The target was an Rrf2 family transcriptional regulator from Verrucomicrobiota.

Target sequence: MVKVSQKLEYACRAVVCLAKHYDGSTLVNLEDIAQQEDISASFLVQILNDLKRYGLVDSRRGKAGGYLLPRPPAKISLREVVQAIEPGLLTTPENCSGASGPAVNEIWRGLSKFVDERLGGLTLESMASETGEPMYFI

Starting nanobody, numbered sequentially along the chain: QVQLQESGGGLVQAGGSLRLSCAASGNTSSIFMTGWYRQAPGKEREFVAGILEGGTNYADSVKGRFTISRDNAKNTVYLQMNSLKPEDTAVYYCAAALRYKPDMYWGQGTQVTVSS

In silico complex, binder last:
């Protein structure tokens, strides 16, 4: 199982929350995100700052300030969120020495590529519009 | 592993335009995001505009006035800055984030000064 850090898991909740409120102009304040997604306000600030550093959230100052997505949720992939928050998640070993090293490395690179492609196919819109049952029925 | 070279800064009157360039060399195929950031004296460095796989993003303060674009043949990213205001005065930095790397790579910065 790929290990998802607490920071990445919280970041995913935060951006899905923003996707659910997205209309192109409406801001969601920090307290509302923290309450809806059960994330401490201080940790949420760190996460939102990291996302903002990569241009994946936008913020506005003032008493009516808050956060919004800079693009429609259908145009933001989970891959982009992972790259901003935990870029090492898909790192594969570079060591391919020994008679079997190249073949073993190719297997790991293939698996990493598959996960990378899957993350690129998951948009914030698809995650926010979840209406089905959990997949464990299958 | 990536080197970034900015150019195009200078002095301009309010309402004027400038075009910044960021030429990338080295391992450019690994770039996940190229962006522009700025830092005014006594302020923190802030995001201005970026190109990611899902499109372009802009800080609210520059939307409609600044345009980021890329020439892949030249490995160069541009920031077209129109309708410049005195509050746009800052050192502008180009930055690149590489896939699966935690650090950003930064250019040296170029000064933009907007006089009233």
């Amino acid at each position: 199982m790929v290990k998802v850090s607490q920071k990445l898991e919280y970041a995913c909740r935060a951006v899905v929350c923003l996707a659910k409120h997205y209309d192109g102009s409406t801001l969601v304040n920090l307290e509302d995100i923290a309450q809806q997604e059960d994330i401490s306000a201080s940790f949420l600030v760190q996460i939102l700052n990291d996302l903002k550093r990569y241009g994946l959230v936008d913020s506005r100052r003032g008493k009516a300030g808050g956060y919004l997505l800079p693009r429609p949720p259908a145009k933001i992939s989970l891959r982009e969120v992972v790259q901003a928050i935990e870029p090492g998640l898909l790192t594969t070993p570079e060591n391919c020495s020994g008679a079997s090293g190249p073949a073993v490395n190719e297997i790991w690179r293939g698996l990493s590529k598959f996960v990378d492609e899957r993350l690129g196919g998951l948009t914030l819109e698809s995650m926010a519009s979840e209406t089905g049952e959990p997949m464990y029925f299958i | 592993q990536v080197q970034l070279q900015e150019s195009g800064g200078g002095l301009v009157q309010a309402g004027g335009s400038l075009r910044l360039s960021c030429a990338a060399s080295g391992n450019t195929s690994s770039i996940f995001m190229t962006g522009w950031y700025r830092q005014a004296p006594g302020k923190e460095r802030e995001f201005v505009a970026g190109i990611l796989e899902g499109g372009t993003n802009y800080a609210d303060s520059v939307k409609g006035r600044f345009t980021i674009s890329r020439d892949n043949a030249k490995n160069t990213v541009y920031l077209q800055m129109n309708s410049l205001k005195p509050e746009d005065t800052a050192v502008y930095y180009c930055a690149a984030a590489l896939r699966y790397k935690p650090d950003m790579y930064w250019g040296q910065g170029t000064q933009v000064t907007v006089s009233s």

All structures and binding effects described here came from computation, not from experiment.

## Variant 1

Next to the starting design, which served as the first reference, the Phe32Tyr + Lys101Pro variant was predicted to bind the target worse. In the reference, Phe32 of the binder's CDR1 loop lay against target Glu80 and Gln83, while Lys101 of CDR3 only grazed target Pro87. The variant could not be placed reliably on the target, and the effects of the added hydroxyl and the backbone-stiffening proline could not be separated.

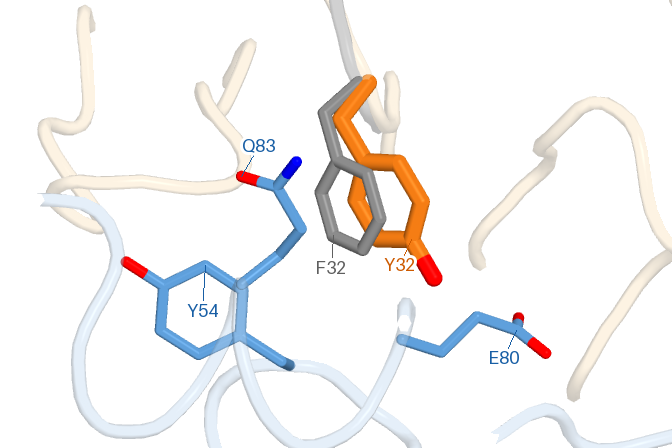
Phe32Tyr laid onto the reference pose near target Tyr54, Glu80 and Gln83, with the old side chain gray, the new one orange and target residues blue. Throughout, dashed lines are the polar contacts of just the one model drawn; the text counts only contacts that most of the models share.

## Variant 2

In the model, Met104Phe made the binder less sticky toward the target. Met104, in CDR3, had rested on target Arg53 and Tyr54. An aromatic ring can pair well with both, but no dependable complex emerged on this background, so the contacts offered no explanation.

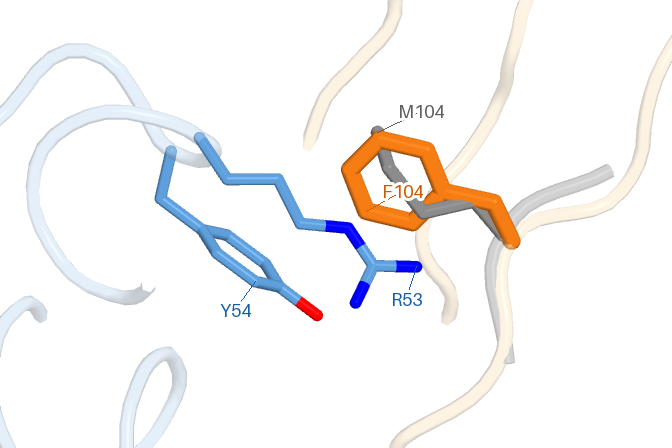
Met104Phe beside target Arg53 and Tyr54.

## Variant 3

Variant Asn57Met + Met104Pro behaved in the prediction as a compromised binder. Asn57, in CDR2, had hydrogen-bonded to target Arg71 and the backbone of target Gly55, while packing against Pro70 and Arg71. Methionine lacks the amide for those bonds, and proline at binder position 104 would reach less far toward target Arg53 and Tyr54. Either loss might explain why the binding mode became uncertain.

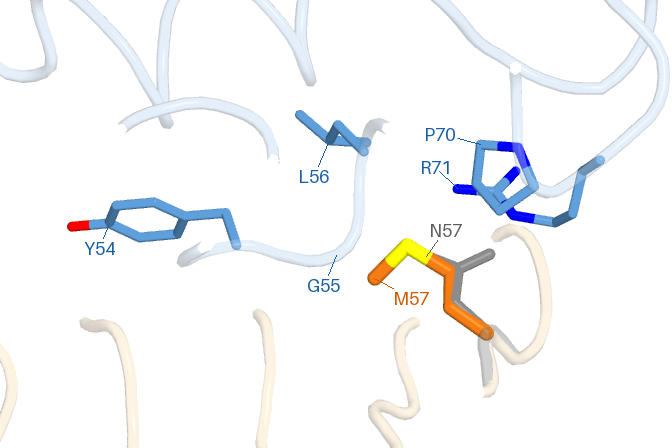
Asn57Met laid onto the reference pose near target Gly55, Pro70 and Arg71.

## Variant 4

Compared with the reference, Leu98Asn + Tyr100Asn was expected to bind more weakly. In CDR3, Leu98 had only brushed target Gln83. Tyr100 had covered target Pro87 and Leu90, hydrogen-bonded to Asp116 and held Gln83 through its own backbone. Two small polar residues made the loop less hydrophobic, but without a trustworthy pose, neither could be singled out.

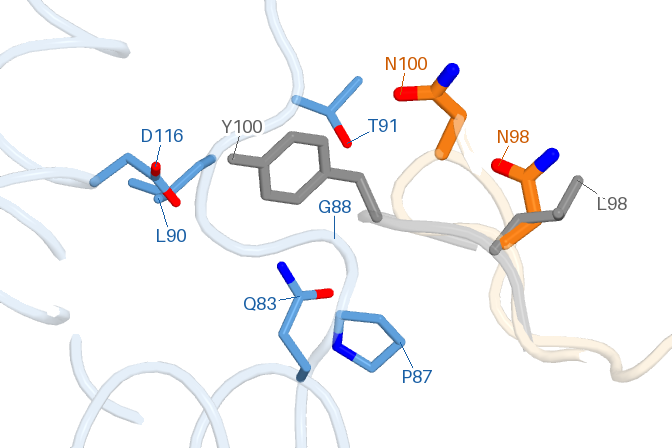
Leu98Asn + Tyr100Asn laid onto the reference pose near target Gln83, Pro87, Leu90 and Asp116.

## Variant 5

Phe32Tyr alone lowered the binder's computed stickiness toward the target and left its position unresolved. A single hydroxyl on the ring facing target Glu80 and Gln83 was therefore enough to do harm, without the proline of variant 1. The site may have lacked room for the extra oxygen, or a suitable partner for it.

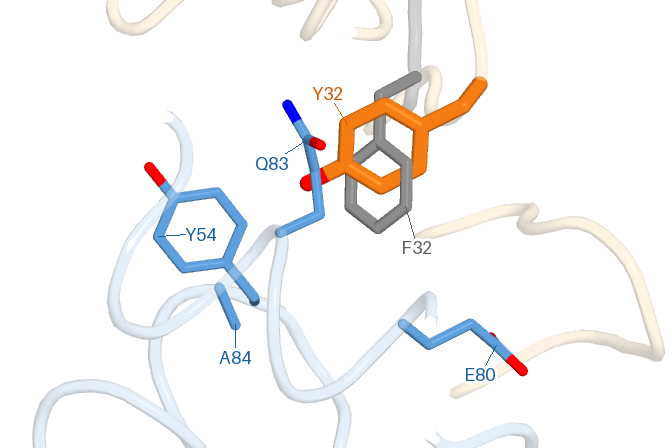
Phe32Tyr beside target Tyr54, Glu80, Gln83 and Ala84.

## Variant 6

Variant Met33Val + Asn57Arg was modelled as a poorer binder, with no reliable placement. Met33, in CDR1, had leaned on target Tyr54, which the shorter valine might not reach. At binder position 57, a long cation replaced the compact amide that had bonded to target Gly55 and Arg71. Repulsion from Arg71 was plausible, although the two changes were not tested apart.

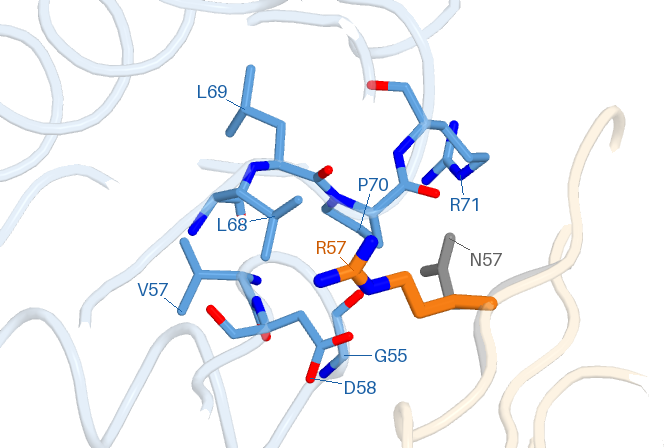
Asn57Arg laid onto the reference pose near target Gly55, Asp58, Pro70 and Arg71.

## Variant 7

Against the reference, Phe32Gln + Gly54Gln was predicted to bind less well. The first change removed the binder's flat ring from target Glu80 and Gln83. The second added a side chain where the CDR2 backbone had come close enough to hydrogen-bond to target Arg71. Lost packing or new crowding could have been responsible, but the pose was too uncertain to tell.

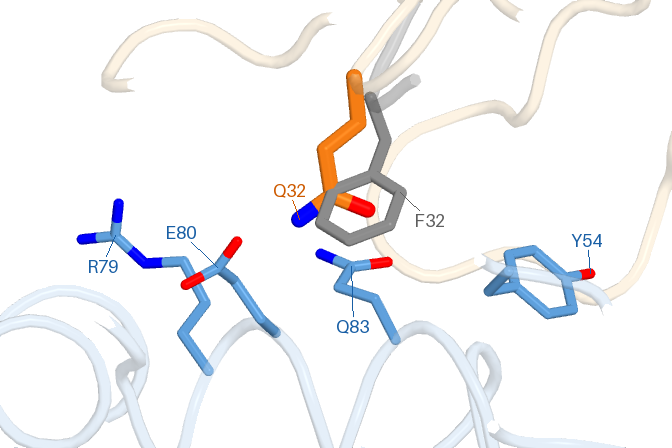
Phe32Gln laid onto the reference pose near target Tyr54, Arg79, Glu80 and Gln83.

## Variant 8

By computation, Phe32Leu + Gly55Phe left the binder less sticky, again without a settled pose. Leucine kept binder position 32 hydrophobic but offered target Glu80 and Gln83 no flat face. Binder Gly55, in CDR2, had made only marginal contact with target Arg71, and replacing it with a bulky residue may have strained the loop. The reference remained the starting design.

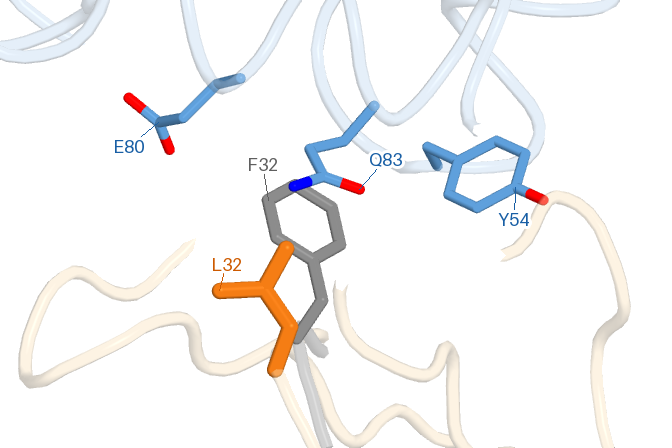
Phe32Leu laid onto the reference pose near target Tyr54, Glu80 and Gln83.

## Variant 9

Variant Met33Phe + Tyr58Val behaved in the model as an improved binder and became the reference. Phe33 packed against target Tyr54, as methionine had, while CDR2 position 58 stayed at the fringe of target Asp58. Elsewhere, binder Phe32 gained contact with target Arg79, and framework Phe47 with target Tyr54. A snugger aromatic cluster around Tyr54 was a reasonable interpretation, though the valine could also have contributed.

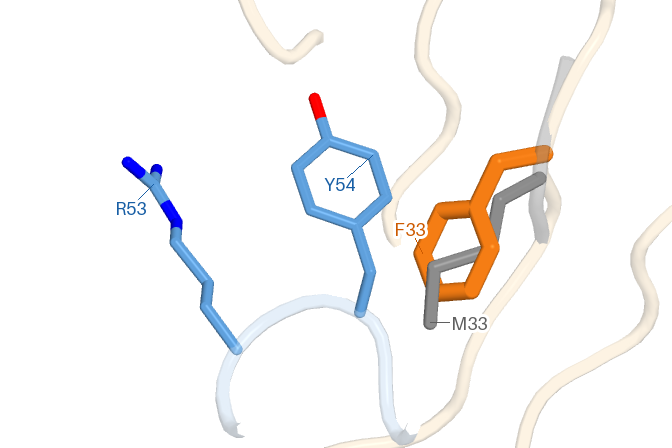
Met33Phe beside target Arg53 and Tyr54.

## Variant 10

Next to the new reference, the Arg99Lys variant was predicted to bind far better, and the change was carried forward. Arg99, in CDR3, had scarcely reached target Gln83 and Asp116. Lys99 formed a salt bridge with Asp116, despite lying near the like charge of target Arg79. Binder Tyr100 also gained packing against Arg79, and binder Asn57 traded its packing on target Arg71 for a hydrogen bond to the backbone of target Tyr54.

Since the charge was unchanged, the gain probably came from geometry: lysine's compact amino group seemed to find the carboxylate where the broader guanidinium had not.

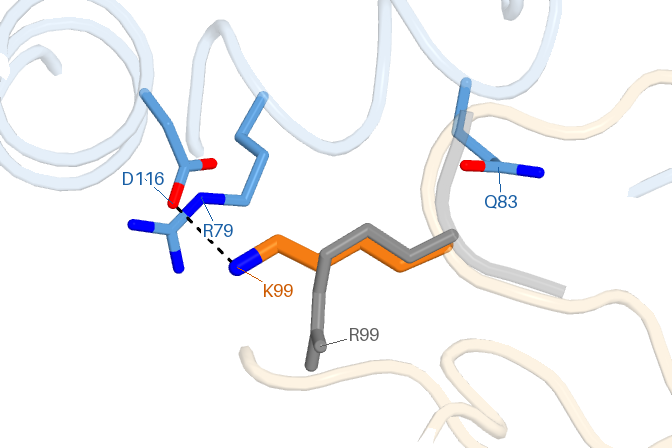
Arg99Lys beside target Arg79, Gln83 and Asp116.

## Variant 11

On this background, Phe32Tyr made the modelled binder much less sticky toward the target. Tyr32 still met target Arg79 and Gln83 but no longer packed on Glu80. In CDR2, Leu52 came away from target Leu56, and Glu53 lost its hydrogen bond to target Ser77 and its packing on Arg79. A new salt bridge between binder Lys101 and target Glu94 did not compensate. As in variant 5, the hydroxyl appeared to fit poorly, here perhaps unseating the neighboring loop.

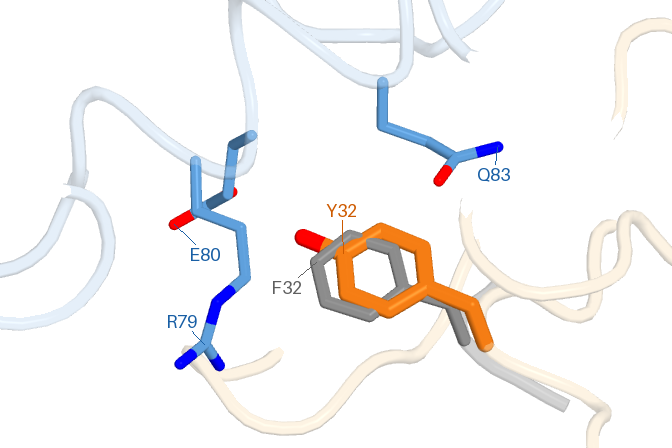
Phe32Tyr beside target Arg79, Glu80 and Gln83.

## Variant 12

Variant Leu52Phe was computed to be about equivalent to the reference and was not retained. Leu52 had sat against target Leu56 and Glu80, and the larger ring additionally reached target Tyr54 and Gln83. However, binder Glu53 lost its hydrogen bond to target Ser77 and its packing on Arg79 and Glu80. Contact gained at one residue seemed to be paid for at the next.

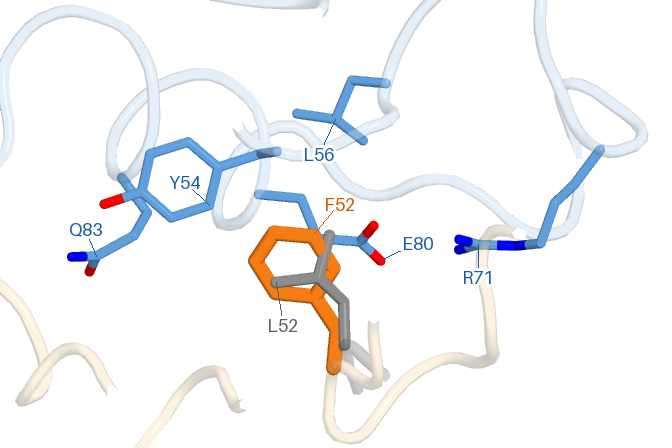
Leu52Phe beside target Tyr54, Leu56, Glu80 and Gln83.

## Variant 13

Relative to the reference, Gly54Asp + Met104Arg was predicted to bind far worse, with no credible pose. The backbone of binder Gly54 had hydrogen-bonded to target Arg71 and Glu80, so aspartate would bring both bulk and negative charge close to a carboxylate. Arginine at binder position 104 would likewise face target Arg53. Both changes risked like-charge repulsion, and their shares were unknown.

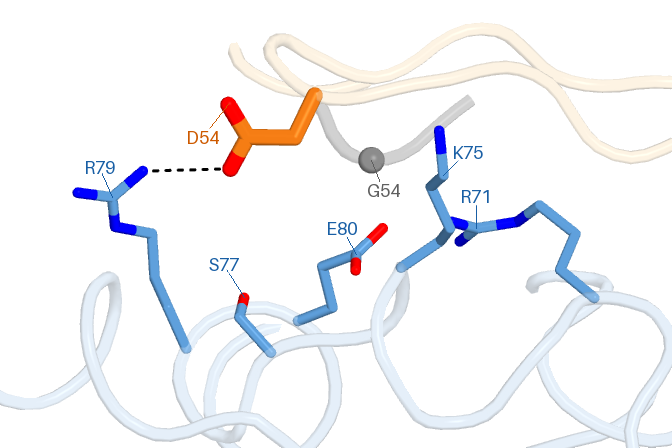
Gly54Asp beside target Arg71, Lys75, Ser77, Arg79 and Glu80.

## Variant 14

In the calculation, Thr56Asp + Met104Phe rendered the binder stickier, and this variant became the reference. Thr56, in CDR2, had made a backbone hydrogen bond to target Arg71, whereas Asp56 only skimmed that residue. Phe104 kept the packing on target Arg53 and Tyr54, and framework Asp60 gained packing against target Arg60.

The ring may have suited those flat side chains, or the aspartate may have been attracted to Arg71 from a distance. Because Met104Phe had been unfavorable in variant 2, any benefit from it appeared to depend on the surrounding sequence.

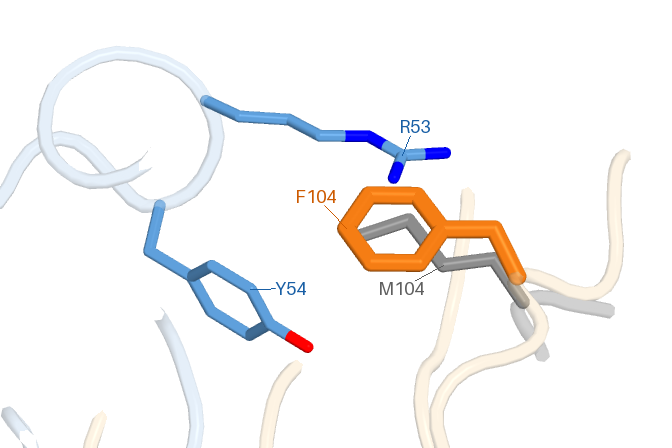
Met104Phe beside target Arg53 and Tyr54.

## Variant 15

Variant Leu52Phe + Phe104Met behaved as a weaker binder in the prediction. Phe52 again added contact with target Tyr54, while binder Glu53 lost its bond to target Ser77 and its packing on Arg79. Met104 still lay on target Arg53 and Tyr54, and binder Asp60 gained contacts with target Asp58. Leu52Phe alone had been roughly neutral on the previous reference, so the decline suggested, without proving, that phenylalanine was now preferable at position 104.

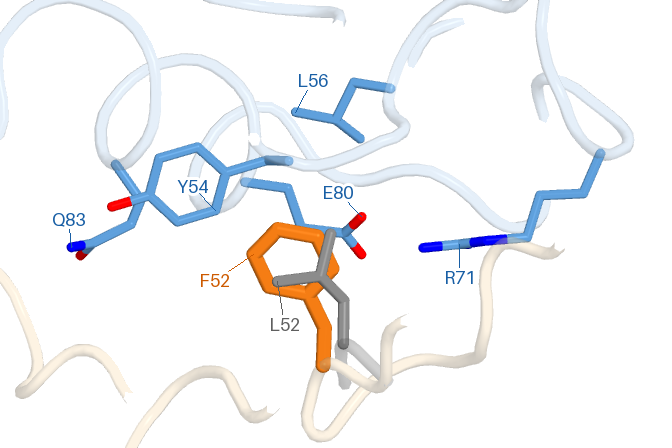
Leu52Phe beside target Tyr54, Leu56 and Glu80.

## Variant 16

Next to the reference, the Phe33Trp variant was expected to bind far worse and could not be positioned with any certainty. Binder Phe33 had packed on target Tyr54, as had Phe47, Ala97 and Phe104. Methionine and phenylalanine had both been accommodated at position 33, so the larger indole probably overfilled an already crowded space.

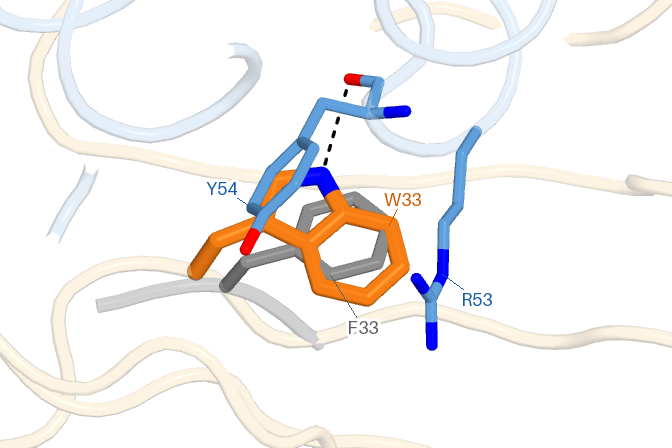
Phe33Trp beside target Arg53 and Tyr54.

## Variant 17

Tyr100Arg left the modelled binder about as sticky as before, and the reference stood. Arg100 gave up tyrosine's packing on target Arg79, Val82, Pro87 and Leu90, but kept the backbone bond to Gln83 and formed a salt bridge with Asp116. Binder Lys99 lost its own bridge to Asp116, along with its unfavorable proximity to Arg79, and framework Lys63 lost a bridge to target Asp58. One cation seemed to have taken over from another at Asp116.

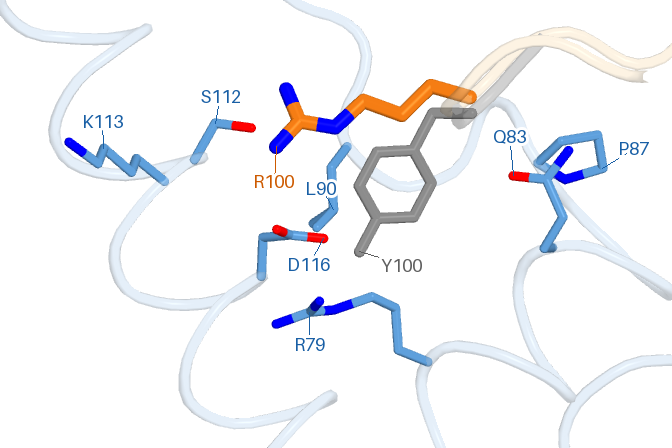
Tyr100Arg beside target Arg79, Gln83, Pro87, Leu90 and Asp116.

## Variant 18

Variant Leu52Phe + Tyr100Gly was predicted to be roughly equivalent to the reference and was not kept. Gly100 lost all of tyrosine's side-chain contacts, but its backbone bonded to target Gln83 and Thr91, and binder Lys99 now packed on target Leu90. Phe52 reached target Tyr54, while binder Glu53 again drew away from target Ser77 and Arg79. Binder Asp56 and Lys63 gained hydrogen bonds with target Arg71 and Pro70, respectively. Together with variant 17, this suggested that the tyrosine ring was replaceable when other contacts compensated.

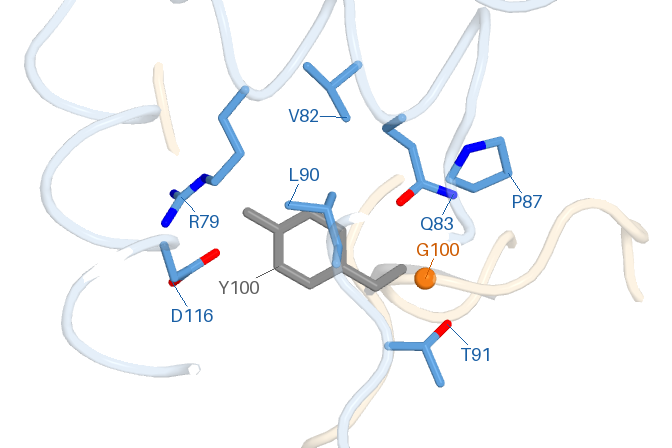
Tyr100Gly beside target Gln83, Pro87, Leu90, Thr91 and Asp116.

## The resulting design

The best design overall was variant 14, carrying Met33Phe + Thr56Asp + Tyr58Val + Arg99Lys + Met104Phe. It had a confidently modelled interface and was predicted to bind far better than the starting nanobody.

Final sequence: QVQLQESGGGLVQAGGSLRLSCAASGNTSSIFFTGWYRQAPGKEREFVAGILEGGDNVADSVKGRFTISRDNAKNTVYLQMNSLKPEDTAVYYCAAALKYKPDFYWGQGTQVTVSS

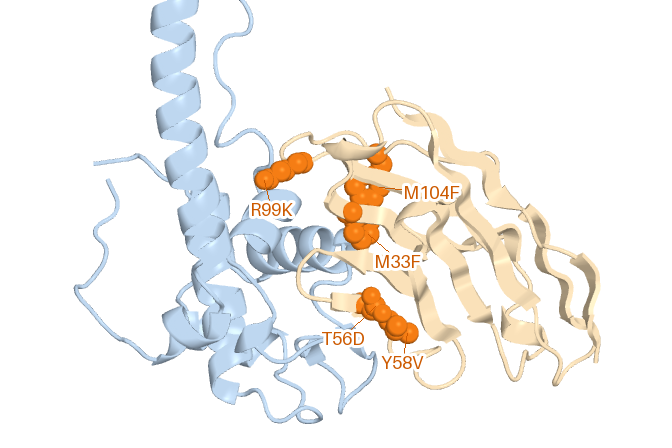
The final complex, with the target pale blue, the binder pale orange and side chains that differ from the start shown as orange spheres.

The predictions favored a close-fitting hydrophobic cluster around target Tyr54, built from binder Phe33, Phe47, Ala97 and Phe104, with the last also covering target Arg53. Position 33 accepted phenylalanine but not tryptophan, and phenylalanine at 104 appeared useful only in the later background. Against target Arg79, Glu80 and Gln83, they favored phenylalanine at binder position 32, where even tyrosine was harmful.

They also favored a cation able to reach target Asp116, and lysine at binder position 99 gave the clearest gain from a single change. The backbone bond from binder position 100 to target Gln83 persisted with tyrosine, arginine or glycine. In CDR2, the predictions supported keeping Gly54 small and Asn57 as a hydrogen-bonding amide beside target Gly55 and Arg71, although both were changed only in combination. Framework Asp60 and Lys63 complemented target Arg60 and Asp58.

Extra bulk at binder position 52 brought no net benefit. The predictions argued for avoiding oversized rings at positions 32 and 33 and, more tentatively, for avoiding side chains that would face a like charge at target Arg53, Arg71 or Glu80.